The target is UPF0102 protein DIC20_01105, from bacteria.

Target sequence: MPELSNRLDIGKKGEELVVQWLKKNGYKIVAQNYRSCRGEIDIIAQKNEICTFIEVKRRKSSYFALSEVITKSKQQKITFTAQKFMSERPIHSYAYRFDVALVEGLEGSETITYIEQAFRDERFSY

Starting nanobody, numbered sequentially along its chain: QVQLVESGGGLVQAGGSLRLSCVVSGSTFSKSPLGWYRQAPGKQRELVAAITTRGGTVYVDSVKGRFTISKDNAKKTVYLQMNSLKPEDTADYFCNLLTYPVSEPPVWGQGTQVTVSS

In silico complex, binder last:
Amino acid sequence: MPELSNRLDIGKKGEELVVQWLKKNGYKIVAQNYRSCRGEIDIIAQKNEICTFIEVKRRKSSYFALSEVITKSKQQKITFTAQKFMSERPIHSYAYRFDVALVEGLEGSETITYIEQAFRDERFSY
Amino acid sequence: QVQLVESGGGLVQAGGSLRLSCVVSGSTFSKSPLGWYRQAPGKQRELVAAITTRGGTVYVDSVKGRFTISKDNAKKTVYLQMNSLKPEDTADYFCNLLTYPVSEPPVWGQGTQVTVSS
Repeated sequence: MPELSNRLDIGKKGEELVVQWLKKNGYKIVAQNYRSCRGEIDIIAQKNEICTFIEVKRRKSSYFALSEVITKSKQQKITFTAQKFMSERPIHSYAYRFDVALVEGLEGSETITYIEQAFRDERFSY
Repeated sequence: QVQLVESGGGLVQAGGSLRLSCVVSGSTFSKSPLGWYRQAPGKQRELVAAITTRGGTVYVDSVKGRFTISKDNAKKTVYLQMNSLKPEDTADYFCNLLTYPVSEPPVWGQGTQVTVSS
């Protein structure tokens, strides 16, 4: 159980770091850990009337390639869950966006790499 | 702390080209992906191109094939070559690191204005 508990603690801690970072960047947090039968969205936030669905990942390096950041399978789960969110919670937004936040580094010296529009879905105009 | 100085903007006719430069001071240039953003009047700032620490590049669809991001690690400078410019490319252009410490919001430079006339 220590290894699983460590994974859950790391993920939860990474998510909370991103939440605080988003608030400092003028985002309003709308929901966290929003679930559907097919998946989960880590953070839903809004800024400048754009509703943003954010996947948080814990990484060991600042290296990225967009195709390696989030799989097609994960993208489909996120977009399905976003559709559920929109059907249940009409909010005042003129656009929707799917972002990724990569959290790296040791406790107390973490960094965030924030990738706007990490993927697109035709059902969500941007 | 990070400082960003954009330059190279100006007035250009549609179909023309401009090369933007951004000098990044601070100690983290080579350790972060870098991006170019733009902000048209009354609109949200948007990422238009990014370059990874290993040199991979990403572009939004509206600029693919026309814009090229590049960098020079020795000069701590990121570039945006903009070709086949269109009036809808008119905006203030900003560069930035994509990676910042959790405790600090991103800092932004003054930007450089690009105006594309018909």

All structures and binding outcomes described here are computed, not measured.

Introducing S103E into the binder keeps its predicted affinity about the same. Ser103, in the CDR3 loop, makes a backbone hydrogen bond with target Lys24, whereas glutamate only brushes that lysine. Opposite charges might be expected to pair, but no salt bridge appears. The starting design remains the parent, the best design so far and the one on which the next mutant is built.

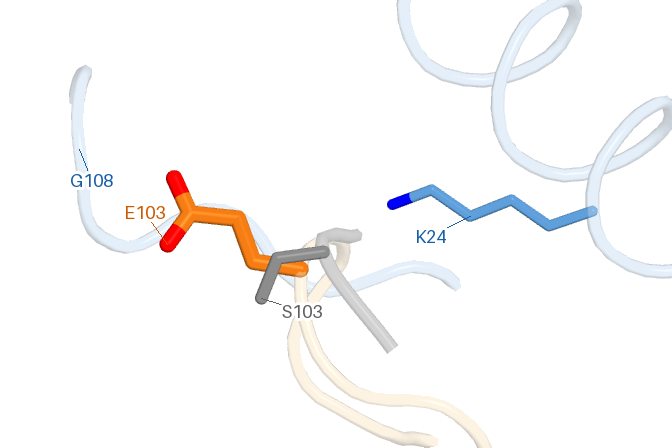
S103E near target Lys24 and Gly108, with the old side chain in gray, the new one in orange and target residues in blue. Here and below, any dashes link polar atoms that lie close in one sampled model; only those that persist from model to model count as bonds in the text.

In the P106M mutant, interaction with the target is predicted to be favoured. Pro106 in CDR3 hardly reaches the target's helical residues Trp21 and Asn25. Methionine rests against Trp21 and makes a backbone hydrogen bond with Asn25, and the fit of its flexible, nonpolar side chain against an aromatic ring probably explains the gain. In the framework, Gln44 gains contacts with target Tyr96 and Arg97, and Arg45 forms a salt bridge with target Glu116, while binder Leu47 and Ser103 lose their backbone hydrogen bonds. This mutant becomes the parent.

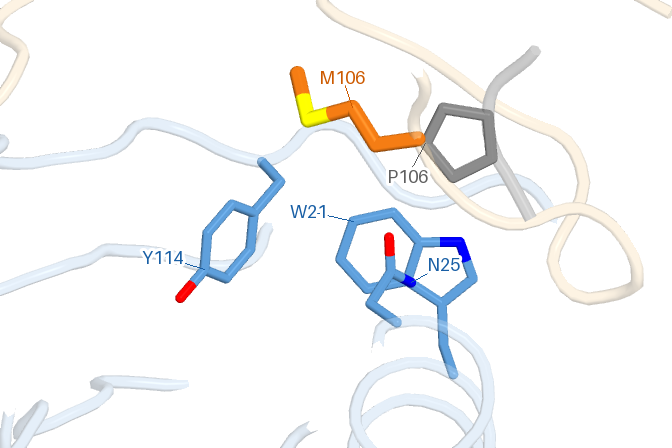
P106M beside target Trp21, Asn25 and Tyr114.

Next is T52G+T99H+P105F, and predicted affinity worsens sharply. Glycine gives up the contact between CDR2 Thr52 and target Tyr63. In CDR3, Thr99 lies against target Thr111 and Thr113 and hydrogen-bonds to the latter; histidine bonds to Thr111 instead and lets go of Thr113. Phenylalanine trades the packing of Pro105 against target Lys24 for glancing contacts with the helix. Each substitution gives something up, so none can be singled out, and the parent is kept.

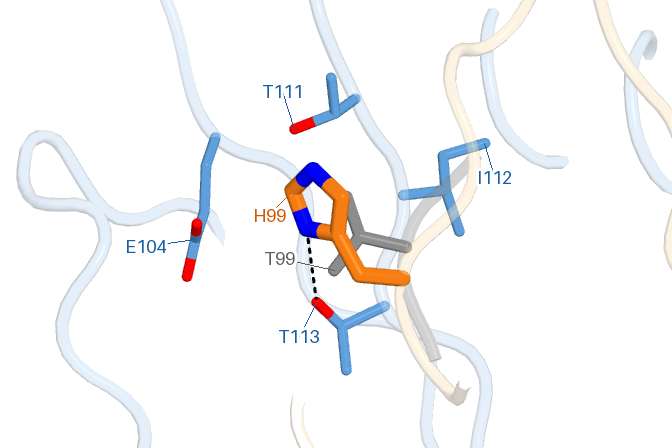
T99H with target Glu104, Thr111, Ile112 and Thr113.

Introducing T53A+L98R+S103T greatly lowers the binder's predicted affinity. In the parent, Thr53 and Ser103 only graze the target, but CDR3 Leu98 sits against target Phe64 and shares a backbone-to-backbone hydrogen bond with target Tyr114. The mutant cannot be placed reliably on the target, so its contacts are unknown. Putting charged arginine at a nonpolar contact is a plausible cause, though the other substitutions may contribute. None is retained.

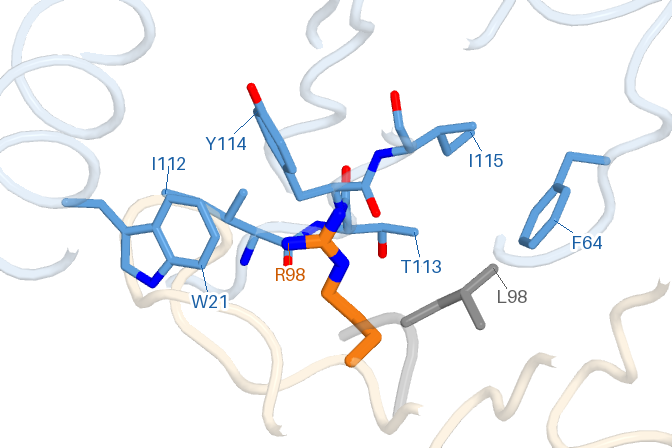
L98R laid onto the parent's pose, among target Trp21, Phe64 and Ile112 to Ile115.

With T28S+P105E+M106P, binding is predicted to be disfavoured. Position 28 in CDR1 makes no lasting contact as either threonine or serine. Glu105 touches target Lys24 only lightly, where proline had packed against it, and restoring Pro106 removes the close contact with target Trp21 and the hydrogen bond with Asn25. Binder Gln44 and Glu104 also lose hydrogen bonds, to target Tyr96 and Trp21 respectively. The result agrees with the earlier benefit of Met106, although the reversal is not isolated here. The parent stands.

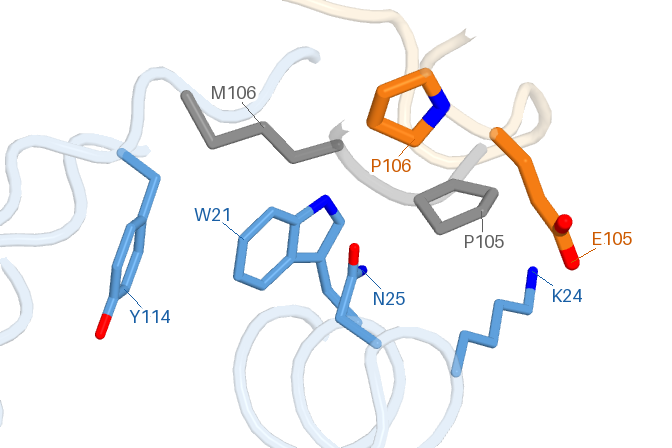
M106P and P105E near target Trp21, Lys24, Asn25 and Tyr114.

For Y59F+L98N+P101A, predicted affinity worsens, and the binder shifts on the target. Unlike Tyr59, Phe59 in CDR2 meets target Tyr63 and forms backbone hydrogen bonds with Phe64 and Leu66. Asn98 contacts and hydrogen-bonds to target Tyr114 but lacks leucine's contact with Phe64, and Ala101 loses proline's faint contacts. Elsewhere, binder Pro33 moves from target Phe64 to Thr113, and binder Gln44 leaves target Ile50 and Tyr96 for Gln117. The new contacts apparently do not repay those lost, and the mutant is set aside.

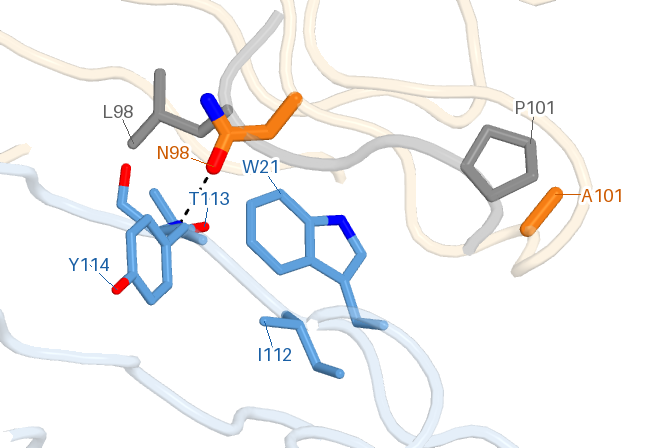
L98N and P101A with the parent laid onto the new pose, near target Trp21 and Ile112 to Tyr114.

Introducing E104W lowers the binder's predicted affinity steeply. Glu104 in CDR3 makes a backbone hydrogen bond with target Trp21, and with tryptophan no dependable binding arrangement emerges. A backbone bond could in principle survive a change of side chain, so the contacts do not explain a loss this large. Perhaps the bulky ring or the missing charge alters the shape of the loop. Glu104 stays.

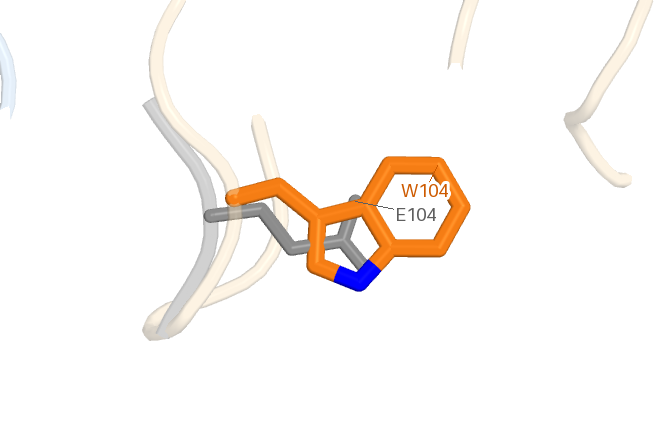
E104W laid onto the parent's pose, with no target residue close enough to be drawn.

In the S103L mutant, interaction is predicted to be strongly disfavoured. The parent's Ser103 only skims target Lys24, yet leucine leaves the binder without a well-defined position on the target. That slight contact cannot account for the result. Glutamate was tolerated here in the starting design, so leucine's hydrophobicity or branching is a likelier problem than size alone. The parent keeps its serine.

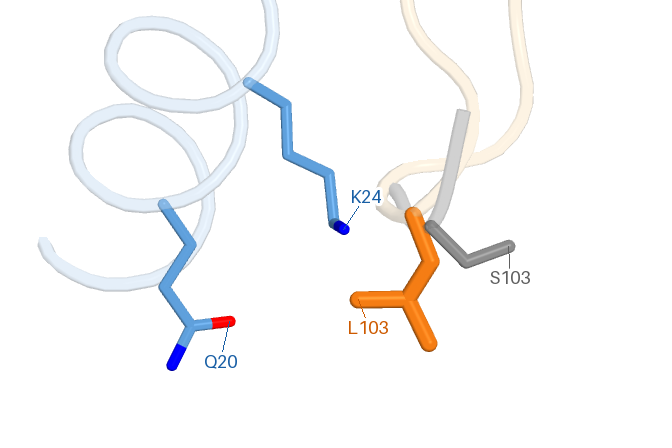
S103L near target Gln20 and Lys24.

Next comes Y59I+T99V+P101I, and predicted affinity is much worse. The parent's Tyr59 has no steady partner, and Pro101 lies at the fringe of target Trp21, Glu110 and Thr111. Thr99 has more to lose: valine matches its shape but lacks the hydroxyl that can hydrogen-bond to target Thr113. That makes T99V a reasonable suspect, but the substitutions are not separated and there is no trustworthy mutant complex to inspect. The parent is unchanged.

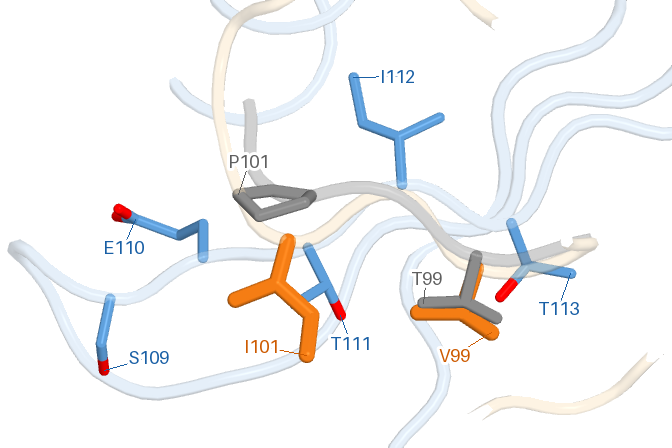
T99V and P101I laid onto the parent's pose, along target Ser109 to Thr113.

Introducing L98Y+Y100T+E104F causes a large drop in predicted affinity. All three parent residues make backbone hydrogen bonds: Leu98 with target Tyr114, Tyr100 with target Ile112, and Glu104 with target Trp21. The first two pair CDR3 with a target strand, much as neighbouring strands pair in a sheet. The mutant has no convincing placement, possibly because its new side chains no longer support that loop shape. It is discarded.

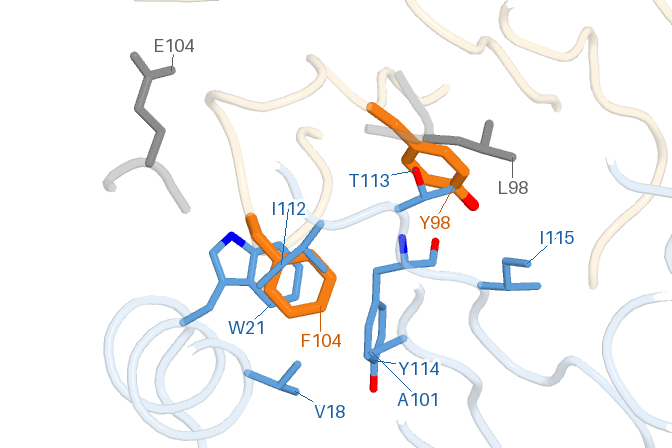
L98Y and E104F laid onto the parent's pose, with target residues including Val18, Trp21 and Tyr114.

With V102M, interaction with the target is expected to be disfavoured. Val102 in CDR3 nestles among target Leu17, Glu110, Thr111 and Ile112, its backbone bonded to that of Glu110. Methionine keeps the bond and reaches further, to target Trp21 and Val103, but loses Thr111, while binder Thr99 loses its packing against target Thr113. Compact, beta-branched valine may hold the strand pairing better than a long, flexible side chain does. Val102 is retained.

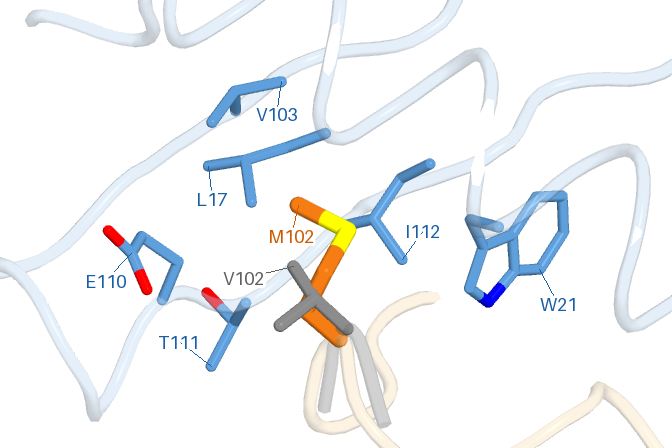
V102M among target Leu17, Trp21, Val103 and Glu110 to Ile112.

For L98D+T99S+Y100I, predicted affinity worsens greatly. These substitutions replace three consecutive residues that run along target Thr111 to Tyr114, and no reliable complex results. Aspartate brings a charge to leucine's contact with target Phe64, serine keeps threonine's hydroxyl but drops its methyl group, and isoleucine removes an aromatic ring. Any of these could unsettle the pairing, and none is carried forward.

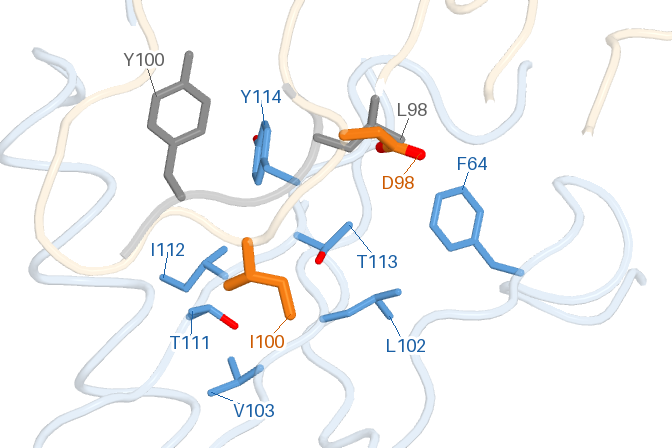
L98D and Y100I laid onto the parent's pose, with target residues including Phe64 and Thr111 to Tyr114.

Introducing V58I leaves the binder's predicted affinity essentially unchanged. Valine and isoleucine at this CDR2 position both lean against Ala65 and Leu66 in a target loop. The extra carbon seems to fit without finding anything new to contact, and the parent keeps Val58.

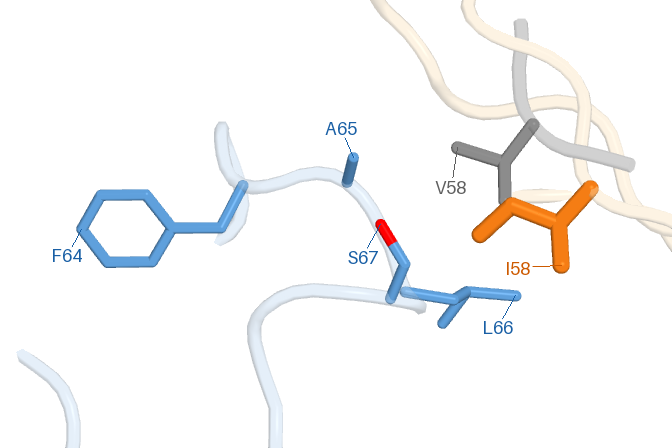
V58I beside target Phe64, Ala65, Leu66 and Ser67.

In the L98K+E104K+P105V mutant, binding is predicted to be heavily disfavoured. The parent uses these positions to engage target Phe64, Tyr114, Trp21 and Lys24, while the mutant's placement is too uncertain to give contacts. One lysine puts a charge at a nonpolar contact, and the other reverses a charge in the stretch of loop that passes target Lys24. Either could be costly, as could losing the proline. The parent stays.

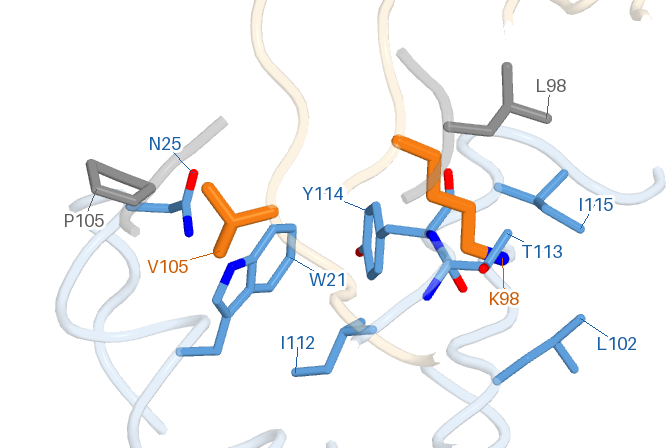
L98K and P105V laid onto the parent's pose, with target residues including Trp21, Asn25 and Tyr114.

Next is R54K+G56N+P101R, and predicted affinity improves. In CDR2, Arg54 has no persistent contact, whereas lysine lies against target Tyr63; its hydrocarbon stem and positive tip both suit an aromatic ring. Position 56 still makes no steady contact, and Arg101, like proline, only grazes target Trp21, Glu110 and Thr111, without a salt bridge. Binder Leu98 also switches from target Phe64 to Leu66. Lys54 offers the most visible explanation, but the gain can be credited only to the three together. This mutant becomes the parent.

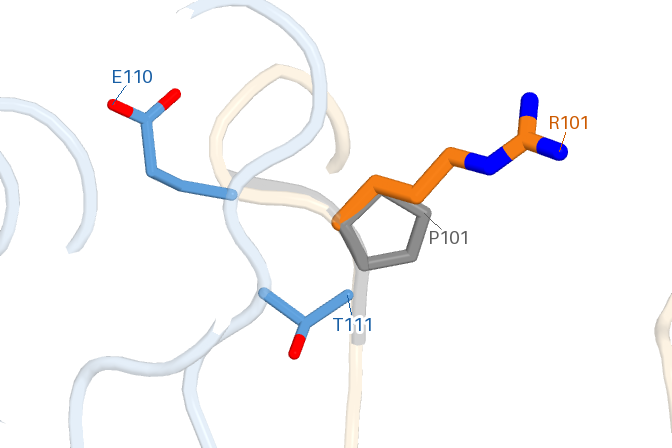
P101R near target Glu110 and Thr111.

Introducing P105V into this parent lowers its predicted affinity. Valine contacts target Lys24 just as proline does, so the local contact does not explain the loss. Further away, binder Lys54 loses target Tyr63 and binder Val102 loses target Thr111. Binder Leu98 returns from target Leu66 to Phe64, and binder Leu47 and Ala50 gain contacts with that same target loop. Proline's rigid ring may help set how the whole binder sits, and Pro105 is kept.

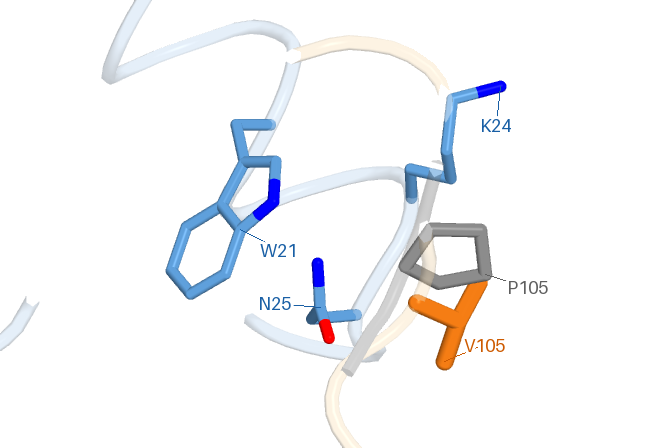
P105V beside target Trp21, Lys24 and Asn25.

With T99I+Y100G+R101Y, interaction is predicted to be strongly disfavoured, and no credible bound arrangement is found. Isoleucine lacks the hydroxyl that Thr99 can offer target Thr113. Glycine probably loosens the backbone where Tyr100 pairs with target Ile112, while tyrosine replaces an arginine that makes only light contacts. The individual effects cannot be separated, and the parent is retained.

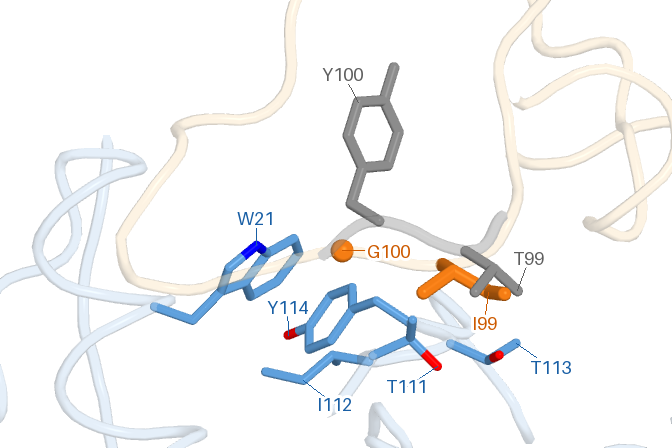
T99I and Y100G laid onto the parent's pose, near target Trp21 and Thr111 to Tyr114.

The best design overall is the starting nanobody with R54K+G56N+P101R+P106M. It is predicted to bind far better than the start, with moderate confidence in the modelled interface.

Final sequence: QVQLVESGGGLVQAGGSLRLSCVVSGSTFSKSPLGWYRQAPGKQRELVAAITTKGNTVYVDSVKGRFTISKDNAKKTVYLQMNSLKPEDTADYFCNLLTYRVSEPMVWGQGTQVTVSS

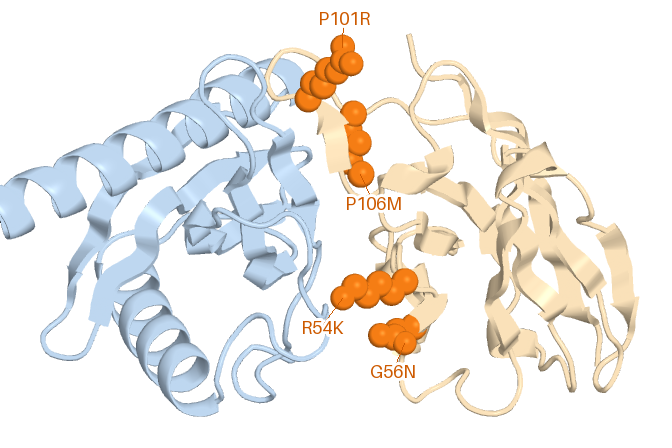
The whole final complex, with the target in pale blue, the binder in pale orange and the side chains that differ from the start as orange spheres.

The predictions favour a binder whose CDR3 pairs with the target backbone, through Leu98, Tyr100 and Val102 opposite target Tyr114, Ile112 and Glu110. Along this stretch they favour nonpolar leucine at 98 to meet the target's Phe64 to Leu66 loop, threonine at 99 to pack and hydrogen-bond with target Thr113, tyrosine retained at 100, and compact valine at 102. Only the preference at 102 rests on a single substitution; the others are inferred from combined ones.

Against the target helix, the predictions favour flexible, nonpolar Met106 on Trp21 and rigid Pro105 beside Lys24, preceded in the binder by a polar residue at 103 and glutamate at 104. Around this core, binder Lys54, favoured together with Asn56 and Arg101, meets target Tyr63. Framework Gln44 rests against target Ile50, and the charged framework residues Arg45 and Glu46 pair with target Glu116 and Arg120. The changes to avoid are large hydrophobic residues at 103 or 104, methionine at 102, loss of Pro105 or Met106 and, less certainly, a charge at 98 or replacement of Thr99 or Tyr100.